# Reading an antibody interface on an acyl carrier protein, mutation by mutation

The surface at stake here is a compact patch on acyl carrier protein from Streptomycetaceae: a mostly nonpolar groove between helices, with a strongly acidic rim beside it. Proteins of this family carry growing acyl chains on a flexible arm attached to a conserved serine. The binder is an antibody Fv, with a heavy chain (HC) and a light chain (LC). Residues are numbered straight along each chain, not by an antibody scheme.

Every structure and binding effect below is computed; none has been measured.

Target sequence: MDEEIRQVIAGAPKLRDIVPGLPADADLWDAGMDSVTSVQMMLLLEDHYGVEFPQAVLTRETFTSIRSIGSALAPLLDEQRATPR

Starting binder: VH: EVQLVESGGGLVQPGGSLRLSCVASGLTFKRHTMSWVRQAPGKGLEWVSAISRRGRYTYYSDSVKGRFTISRDSSMNTLYLQMDSLRVEDTAVYFCAREERILPRGGGPYGKIIEYWGQGTLVTVSS VL: QSVVTQPPSVSAAPGQKVTISCSGGSFNFGNYVVSWYQQLPGTAPKLLIYDKNNSESGIPDRFSGSKSGTSATLDITGLQTGDEADYYCGTYDGSSSSFVFGGGTKLTVL

Folding the sequences together gives this model.
């Protein structure tokens, strides 16, 4: 999942040059993500996976790293398989 | 430029129903949570309901739960509020609004804001 | 009950400074953004500012905000008669997944 997330968020222009060498647990904000780019990243992830992040997961911890994004996506993807369509 | 235009307000009897519409112009309707905020005459603002950009999540204030239904149609850039079992206390100007998600940056504040507002449509519930 | 409190009214002369407070009482703002809305008479509300940054092009620098724990403030300097309006603070309430406005403050410029 980490590699798939990496490819998706690289679609945001400011992350494209940062993400290829970035460890999955590295802090995205320390690596140069800003608030505009974070919204772009969230939209790309939602569109790619066909999910929406509920307001309750909109925290620093969730969007800190590629790995923490994956941890937040996993239960949403499980819900999607349980309620397809 | 974002514009939000509400319609569908009017006079309705208690127990009646009314459907509000809000047409959004601009490139970004589908990228945003949309909401309804109301203001009773001479009173403050009350957030009523919101719907996520893809429609998966809907949220309601306790004052309208079970009576109001929010929905959206991305192909028509339109937000709806179906209001059933209307009460006199639902009398208000109803504003369509576009929310923005605010993500944390370095431990800074986060949450959401109400970025753009329509001009409102008046709903009067009276015998 | 979570009630966000504002003074019902404030007033000052043209050119002066006012501060409008927004207090959570039992509501804790936590790390949530506090935003401020201006409603001129007979018009829809407008987003004025959130956090310390101006959010919209055209908002004068004389509007500024701050937040500390369970309170937030809007400062308006160099008051003009066109600033007469109702002002609302607002914030996300994570406990109910809702948005909460303060009760509003009527600013009169005398």
């Amino acid at each position: 999942m980490d590699e798939e997330i990496r490819q998706v968020i690289a679609g945001a222009p400011k992350l494209r040059d940062i993400v290829p060498g970035l460890p999955a647990d590295a802090d995205l904000w320390d690596a140069g993500m800003d608030s505009v780019t974070s919204v772009q990243m969230m939209l790309l992830l939602e569109d790619h996976y066909g999910v929406e992040f509920p307001q309750a997961v909109l925290t620093r911890e969730t969007f800190t790293s590629i790995r923490s994004i994956g941890s937040a996506l996993a239960p949403l993807l499980d819900e999607q398989r349980a309620t397809p369509r | 430029e974002v514009q939000l235009v509400e319609s569908g307000g009017g006079l309705v009897q208690p127990g009646g129903s009314l459907r509000l519409s809000c047409v959004a112009s601009g490139l970004t309707f589908k990228r945003h949570t949309m909401s309804w905020v109301r203001q009773a005459p001479g009173k403050g603002l009350e957030w009523v309901s919101a719907i996520s950009r893809r429609g998966r999540y809907t949220y309601y204030s306790d004052s309208v739960k079970g009576r109001f239904t929010i929905s959206r149609d991305s192909s028509m850039n339109t937000l709806y509020l179906q209001m059933d079992s209307l009460r006199v206390e639902d009398t208000a100007v109803y504003f369509c609004a576009r929310e923005e998600r605010i993500l944390p940056r370095g431990g800074g504040p986060y949450g959401k804001i109400i970025e753009y507002w329509g001009q409102g449509t008046l709903v009067t519930v009276s015998s | 009950q979570s009630v966000v409190t504002q003074p019902p009214s404030v007033s000052a002369a043209p050119g002066q400074k006012v501060t409008i407070s927004c207090s959570g009482g039992s509501f804790n703002f936590g790390n949530y953004v506090v935003s401020w809305y201006q409603q001129l008479p007979g018009t829809a509300p407008k987003l004025l500012i959130y956090d310390k940054n101006n959010s919209e092009s055209g908002i004068p620098d004389r509007f500024s905000g701050s937040k500390s724990g369970t309170s937030a403030t809007l400062d308006i300097t160099g008051l003009q008669t066109g600033d007469e309006a109702d002002y609302y603070c607002g914030t996300y309430d994570g406990s109910s997944s809702s948005f909460v406005f303060g009760g509003g403050t009527k600013l009169t410029v005398l």

On the target, Ser38, Val39, Met42, Leu58 and Phe63 line the groove, Trp29 and Ser35 lie at one end, and Glu46, Asp47 and Glu52 form the acidic rim. In the starting model, CDR-H3 of the HC fills the groove and CDR-H2 covers the rim. The LC adds little beyond Tyr92, which packs against the target's Gln55.

## The groove and the acidic rim

What is modeled first is L103R plus K112R, both in CDR-H3 of the HC, and the pair appears to impair binding to the target severely. Leu103 starts out packed among the target's Ser38, Met42, Leu58 and Phe63, while Lys112 hydrogen-bonds to Gln55. The model finds no placement it trusts for either arginine. A likely reason is that a charged side chain is costly to bury where Leu103 sits. The starting design stays the running best.

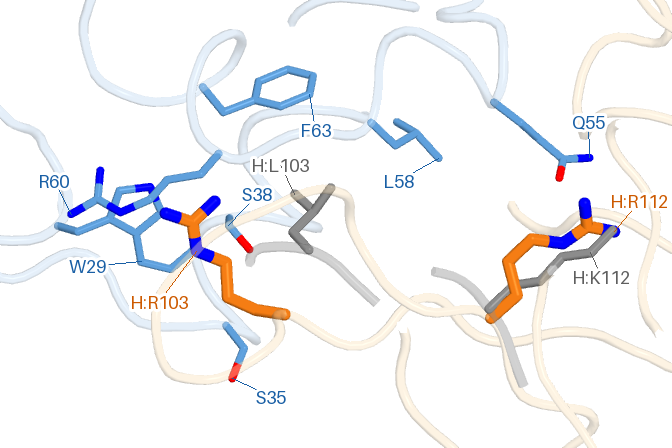
L103R and K112R on the HC, laid onto the earlier design's pose, with the old side chains gray, the new ones orange and target residues including Ser38, Gln55, Leu58 and Phe63 in blue. In every panel, a dashed line is a polar contact in that particular model; the discussion ignores those that don't recur across predictions.

In terms of binding, R53K in CDR-H2 with G106D in CDR-H3, both on the HC, is predicted to be a large step backward from the running best. Arg53 packs on the target's Leu43 and forms salt bridges with Glu46 and Asp47, and its backbone hydrogen-bonds to Glu52. Gly106 only grazes Arg60. The new contacts can't be read with confidence. Lysine keeps the positive charge, so charge alone doesn't account for the drop, and the two mutations aren't separated. Neither is kept.

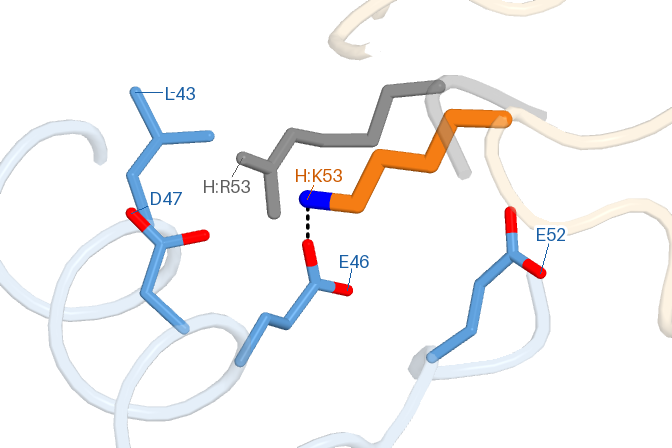
R53K on the HC, with the target's Leu43, Glu46, Asp47 and Glu52 drawn.

Given R54S and R101Y, both on the HC, the variant is expected to fall short of the running best in binding the target. Arg54 makes a salt bridge with the target's Asp47 and lies against Glu52. Arg101 pairs with Glu46 and packs on Met42 and Leu58. Both salt bridges lose their positive partner, which plausibly hurts beside an acidic rim, though the variant's own contacts are too uncertain to confirm it. The running best is unchanged.

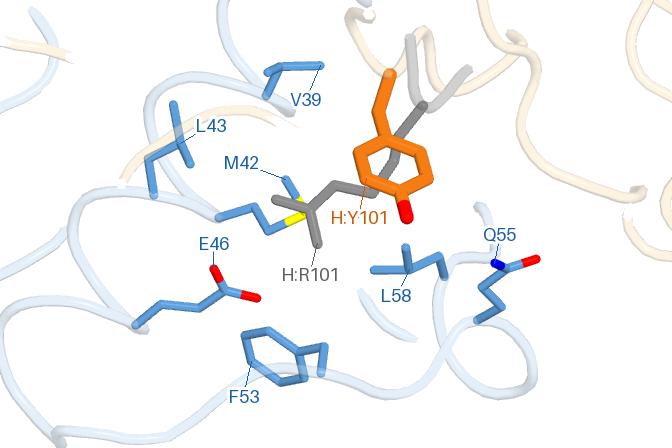
R101Y on the HC, with target residues including Val39, Met42, Glu46, Gln55 and Leu58 drawn.

Note: R56E on the HC with Y92G on the LC is expected to leave the complex with the target about as strong as before. Arg56 starts with a salt bridge to the target's Glu79 and a backbone hydrogen bond to Glu52. As glutamate it keeps that backbone bond, and its side chain bonds to Glu52's backbone, but it also puts like charge near Glu52. Gly92 loses the packing on Gln55. The gains and losses may roughly cancel. This pair is not carried forward.

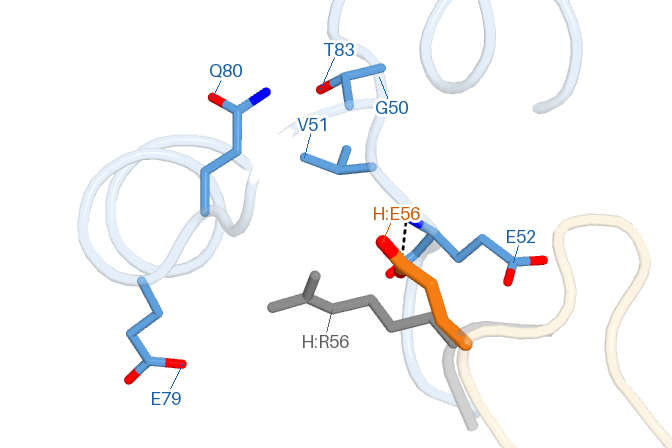
R56E on the HC, with the target's Gly50, Val51, Glu52, Glu79, Gln80 and Thr83 drawn.

annotation // R101S and R105S, both in CDR-H3 of the HC // probably a neutral change. Ser101 gives up the salt bridge to the target's Glu46 and merely brushes Val39, and Ser105 no longer reaches Trp29. The pose shifts, however: HC Leu103 leaves Ser38, Met42 and Leu58 for Ser35, while HC Tyr110 gains a hydrogen bond to Ser38 and packing on Val39. These new contacts may offset what the arginines gave up. The running best stands.

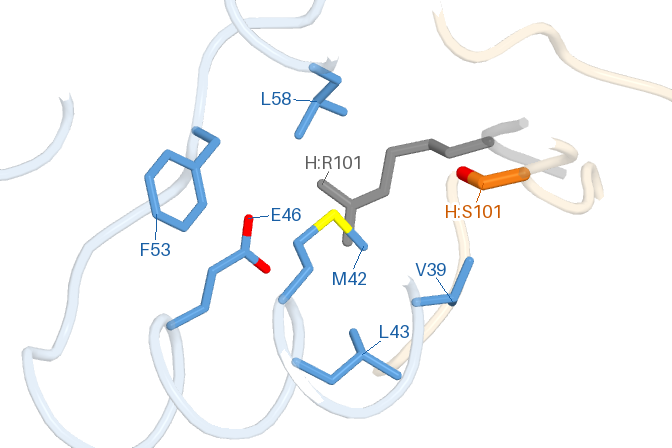
R101S on the HC, with target residues including Val39, Met42, Leu43, Glu46 and Leu58 drawn.

What is modeled next is R101Y on the HC with Y92L on the LC, and it appears to leave binding to the target essentially unaffected. Tyr101 swaps the salt bridge with the target's Glu46 for packing on Gln55 and Leu58. Leu92 makes only slight contact with Gln55, though the backbone of LC Ser97 now hydrogen-bonds there. The aromatic ring may make up for the lost charge pair. R101Y also appeared in the weaker variant with R54S, which casts some suspicion on the loss of Arg54, without proving it. Neither mutation is retained.

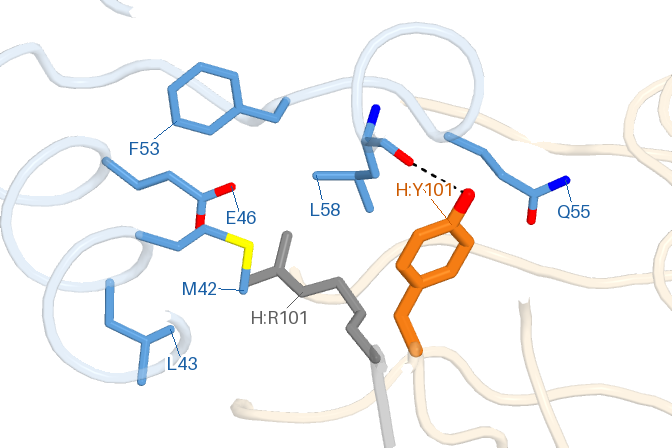
R101Y on the HC, with target residues including Met42, Glu46, Gln55 and Leu58 drawn.

## CDR-H2 at the helix end, and the center of CDR-H3

In terms of binding, R54F with Y57E, both in CDR-H2 of the HC, is predicted to be an improvement over the running best. Arg54's salt bridge to the target's Asp47 disappears. Phe54 instead packs on Gly50, Val51 and Glu52, and its backbone bond to Glu52 survives. Glu57 has almost no contact, where Tyr57 had packed on Glu52 and Pro54. The pose also shifts, and HC Arg56 now bonds to Gly50's backbone. Phenylalanine's nonpolar surface probably suits Gly50 and Val51, whereas a glutamate near Glu52 has no obvious benefit. Both mutations are carried forward.

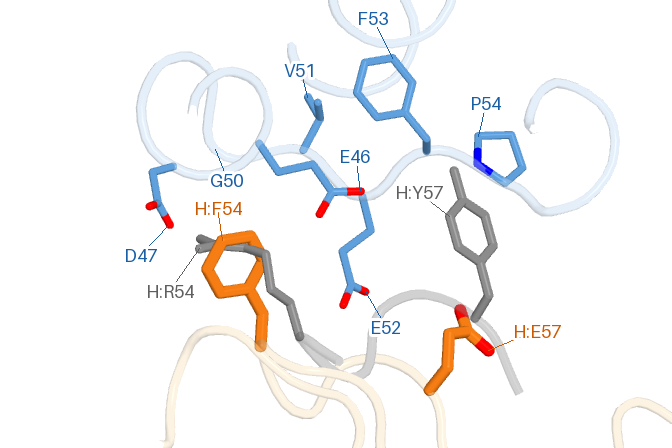
R54F and Y57E on the HC, with target residues including Asp47, Gly50, Val51, Glu52 and Pro54 drawn.

Given Y110W and K112N, both in CDR-H3 of the HC, the variant is expected to fall far short of the running best in binding the target. In the shifted pose, Tyr110 is central: it hydrogen-bonds to the target's Ser38, packs on Val39, Met42, Leu58 and Thr59, and makes backbone bonds to Gln55 and Leu58. Lys112 now has little contact with Gln55. No reliable pose emerges for the replacements. Tryptophan's extra bulk may be hard to fit in so enclosed a spot. The running best keeps Tyr110 and Lys112.

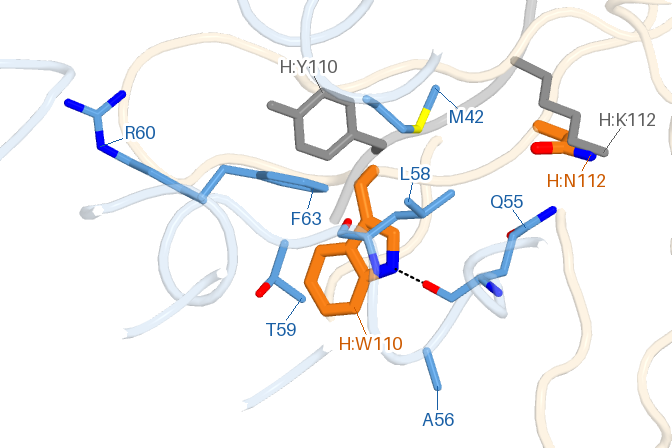
Y110W and K112N on the HC, with target residues including Met42, Gln55, Leu58, Thr59 and Phe63 drawn.

Note: F54H with L103F, both on the HC, is expected to weaken the complex with the target greatly. Phe54 covers the target's Gly50, Val51 and Glu52; Leu103 now packs on Trp29, with a backbone hydrogen bond to Ser35. The variant's placement at both sites is unreliable. Histidine is more polar than phenylalanine, and phenylalanine is bulkier than leucine, so either swap could contribute. Phe54 and Leu103 remain.

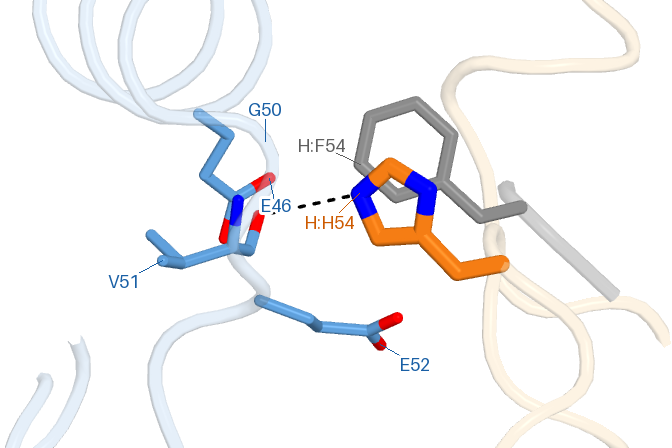
F54H on the HC, with the target's Glu46, Gly50, Val51 and Glu52 drawn.

annotation // R101Y and G108K, both in CDR-H3 of the HC // probably a better binder. Arg101 had packed on the target's Val39 and Leu58 and paired with Glu46. Tyr101 drops the charge pair but packs on Val39, Met42 and Leu58, a mostly nonpolar surface where an aromatic ring plausibly fits well. Lys108 shows no lasting contact with the target, so its part is unclear. HC Arg53 also regains packing on Leu43. Both mutations join the running best.

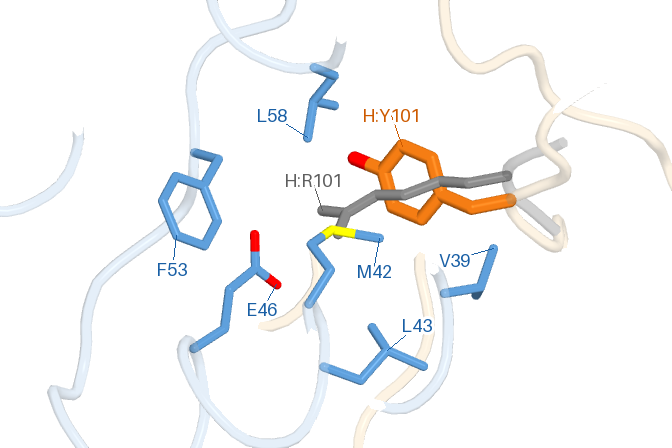
R101Y on the HC, with target residues including Val39, Met42, Leu43, Glu46 and Leu58 drawn.

What is modeled here is S52Y plus R56Y, both in CDR-H2 of the HC, and it appears to impair binding to the target badly. Ser52 had hydrogen-bonded to the target's Glu52; Tyr52 only packs on it. Tyr56 packs on Glu52 and Arg85 but gives up Arg56's bond to Gly50's backbone. Nearby, the HC backbone gains two hydrogen bonds to Glu52. Losing two side-chain hydrogen bonds may matter, yet the contacts don't fully explain so large a drop. Ser52 and Arg56 stay.

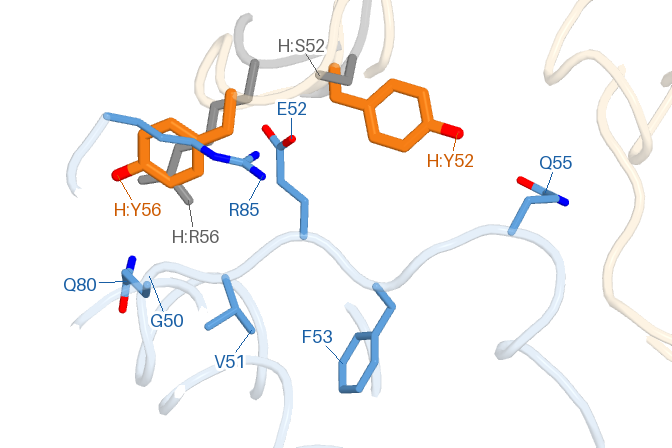
S52Y and R56Y on the HC, with target residues including Gly50, Val51, Glu52 and Arg85 drawn.

In terms of binding, G107Y with Y110L, both in CDR-H3 of the HC, is predicted to be a large step backward from the running best. Gly107 barely meets the target's Arg60. Tyr110 reaches Ser38, Val39, Leu58, Thr59 and Phe63. The model can't place either new side chain securely. Leucine is nonpolar but lacks the ring that fills this site, a plausible cost, although the bulk added at position 107 could be equally to blame. The running best is unchanged.

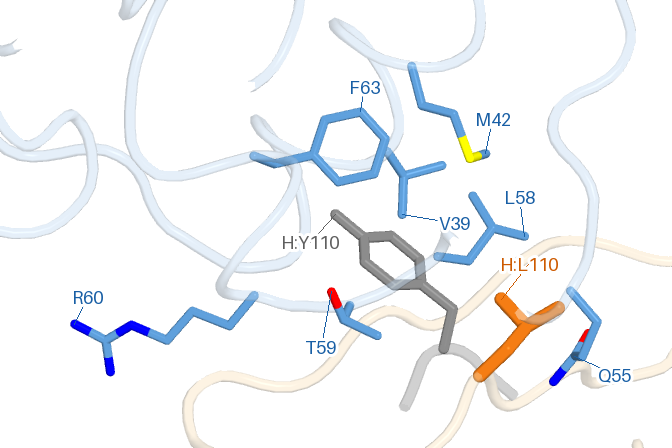
Y110L on the HC, with target residues including Val39, Met42, Leu58, Thr59 and Phe63 drawn.

## Charge at the rim, aromatics in the groove

Given R53L and E57K, both in CDR-H2 of the HC, the variant is expected to fall far short of the running best in binding the target. Arg53 still pairs with the target's Glu46 and Asp47 and packs on Leu43, while Glu57 hardly meets Glu52. The new pose isn't trustworthy. Leucine cannot form salt bridges with the two acids, which probably costs more than a lysine at position 57 could return. Arg53 and Glu57 are kept.

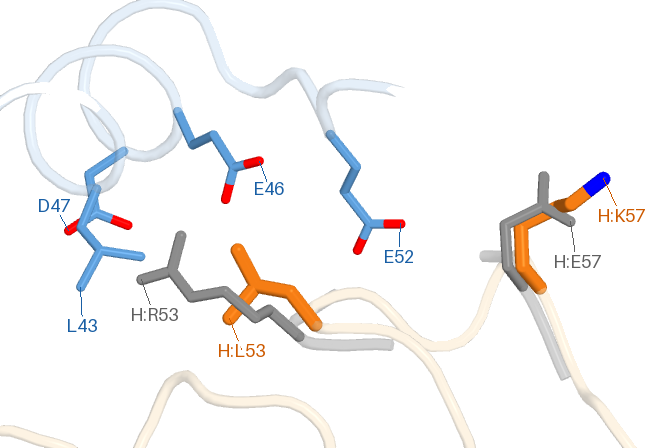
R53L and E57K on the HC, laid onto the earlier design's pose, with the target's Leu43, Glu46, Asp47 and Glu52 drawn.

Note: P109S with Y110F, both in CDR-H3 of the HC, is expected to strengthen the complex with the target greatly. Phe110 loses the hydrogen bond to the target's Ser38, but it retains the packing on Ser38, Val39, Leu58, Thr59 and Phe63, adds Met42, and keeps the backbone bonds to Gln55 and Leu58. Without its hydroxyl, the ring is probably more at ease in a mostly nonpolar pocket. Ser109, like Pro109, makes only slight contact, so its share is unknown. Both mutations are carried forward.

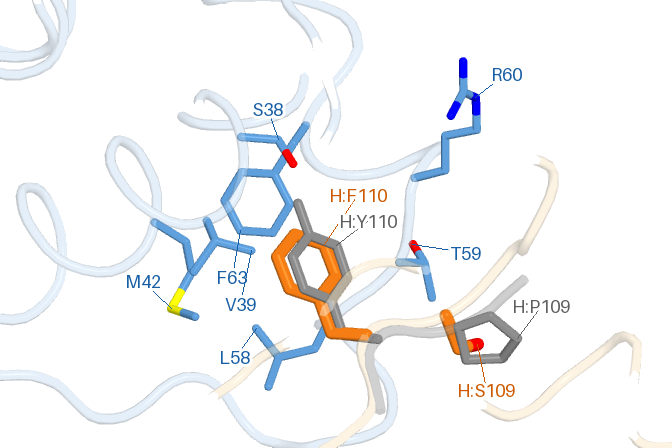
Y110F and P109S on the HC, with target residues including Ser38, Val39, Met42, Leu58 and Phe63 drawn.

annotation // F54R and I102F, both on the HC // probably a worse binder. Arg54 recovers the salt bridge to the target's Asp47 but gives up Phe54's packing on Glu46, Gly50 and Val51. Phe102 packs on Ser35, where Ile102 only grazed Val39, and HC Phe110 loses Met42. It seems the charge pair doesn't repay the lost nonpolar cover, though I102F may share the blame. Phe54 and Ile102 stay.

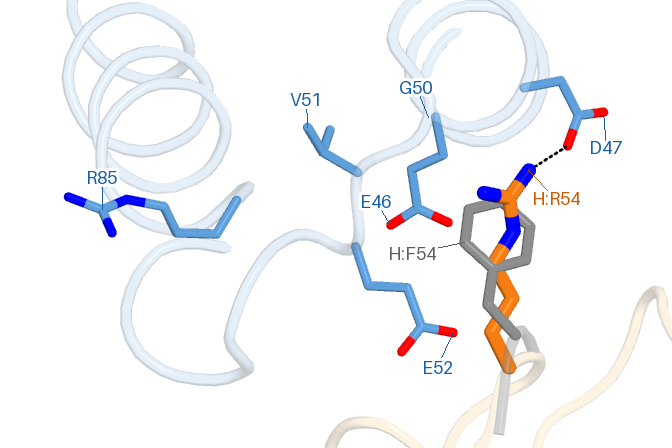
F54R on the HC, with target residues including Asp47, Gly50, Val51 and Glu52 drawn.

What is modeled now is Y101W plus F110L, both in CDR-H3 of the HC, and it appears to impair binding to the target severely. Trp101 keeps Tyr101's packing on the target's Met42 and Leu58 and adds Gln55. Leu110 retains only Met42 and Leu58, losing Ser38, Val39, Thr59 and Phe63 along with the backbone bond to Gln55. The smaller, ringless side chain probably leaves the pocket underfilled. The running best keeps Tyr101 and Phe110.

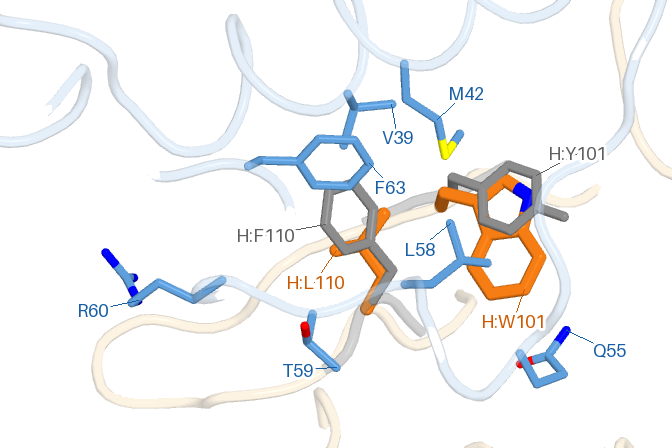
Y101W and F110L on the HC, with target residues including Val39, Met42, Gln55, Leu58 and Phe63 drawn.

In terms of binding, R56L in CDR-H2 with G111S in CDR-H3, both on the HC, is predicted to be an improvement over the running best. Arg56 had bonded to the target's Gly50 backbone, but it also sat close to the like-charged Arg85. Leu56 gives up that bond, keeps its packing on Glu52 and removes the repulsion, a plausible source of the gain. Residue 111 has no lasting contact with the target before or after. Both mutations are kept.

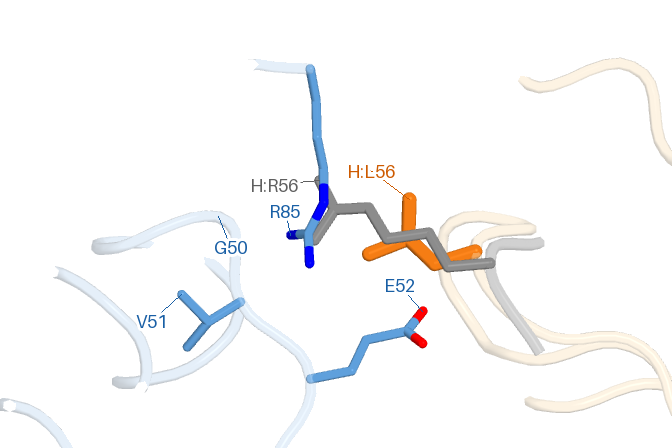
R56L on the HC, with the target's Gly50, Val51, Glu52 and Arg85 drawn.

## The finished interface

This last variant is the overall best, and it is predicted to bind far better than the starting design. It carries R54F, R56L, Y57E, R101Y, G108K, P109S, Y110F and G111S, all on the HC.

Final binder: VH: EVQLVESGGGLVQPGGSLRLSCVASGLTFKRHTMSWVRQAPGKGLEWVSAISRFGLETYYSDSVKGRFTISRDSSMNTLYLQMDSLRVEDTAVYFCAREEYILPRGGKSFSKIIEYWGQGTLVTVSS VL: QSVVTQPPSVSAAPGQKVTISCSGGSFNFGNYVVSWYQQLPGTAPKLLIYDKNNSESGIPDRFSGSKSGTSATLDITGLQTGDEADYYCGTYDGSSSSFVFGGGTKLTVL

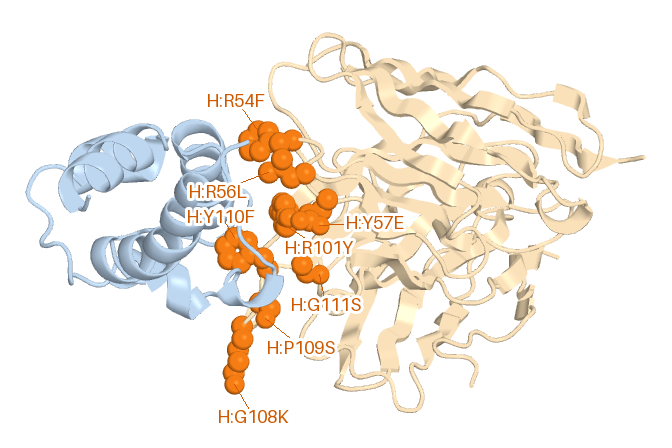
The whole final complex, with the target in pale blue, the binder in pale orange, and the side chains that differ from the start as orange spheres.

## What this target wants from a binder

The predictions favor a nonpolar aromatic in the groove. HC position 110 carries the most contacts there, and phenylalanine looks best: tyrosine serves but seems weaker, while the variants with leucine or tryptophan all fall far behind. HC position 101 suits tyrosine, which packs on Met42 and Leu58, though its benefit depended on what came with it. Leucine is the safe choice at HC 103, since the variants with arginine or phenylalanine do much worse.

At the rim, the predictions favor one well-placed arginine, HC Arg53, facing Glu46 and Asp47; the variants with lysine or leucine there drop sharply. Next to it, HC 54 prefers phenylalanine over Gly50 and Val51. Arginine, serine and histidine all appear in weaker variants at that position. HC Ser52 is worth keeping for its hydrogen bond to Glu52. HC 56 seems better without a positive charge near Arg85, and leucine is the best choice seen.

Avoid burying charge in the groove, shrinking the residue at HC 110, or assuming that more arginines will help because the rim is acidic. Some doubt remains throughout, because every variant changes two residues at once. The contributions of HC 57, 108, 109 and 111 are unresolved, and LC Tyr92 was only changed alongside an HC mutation, with little net effect.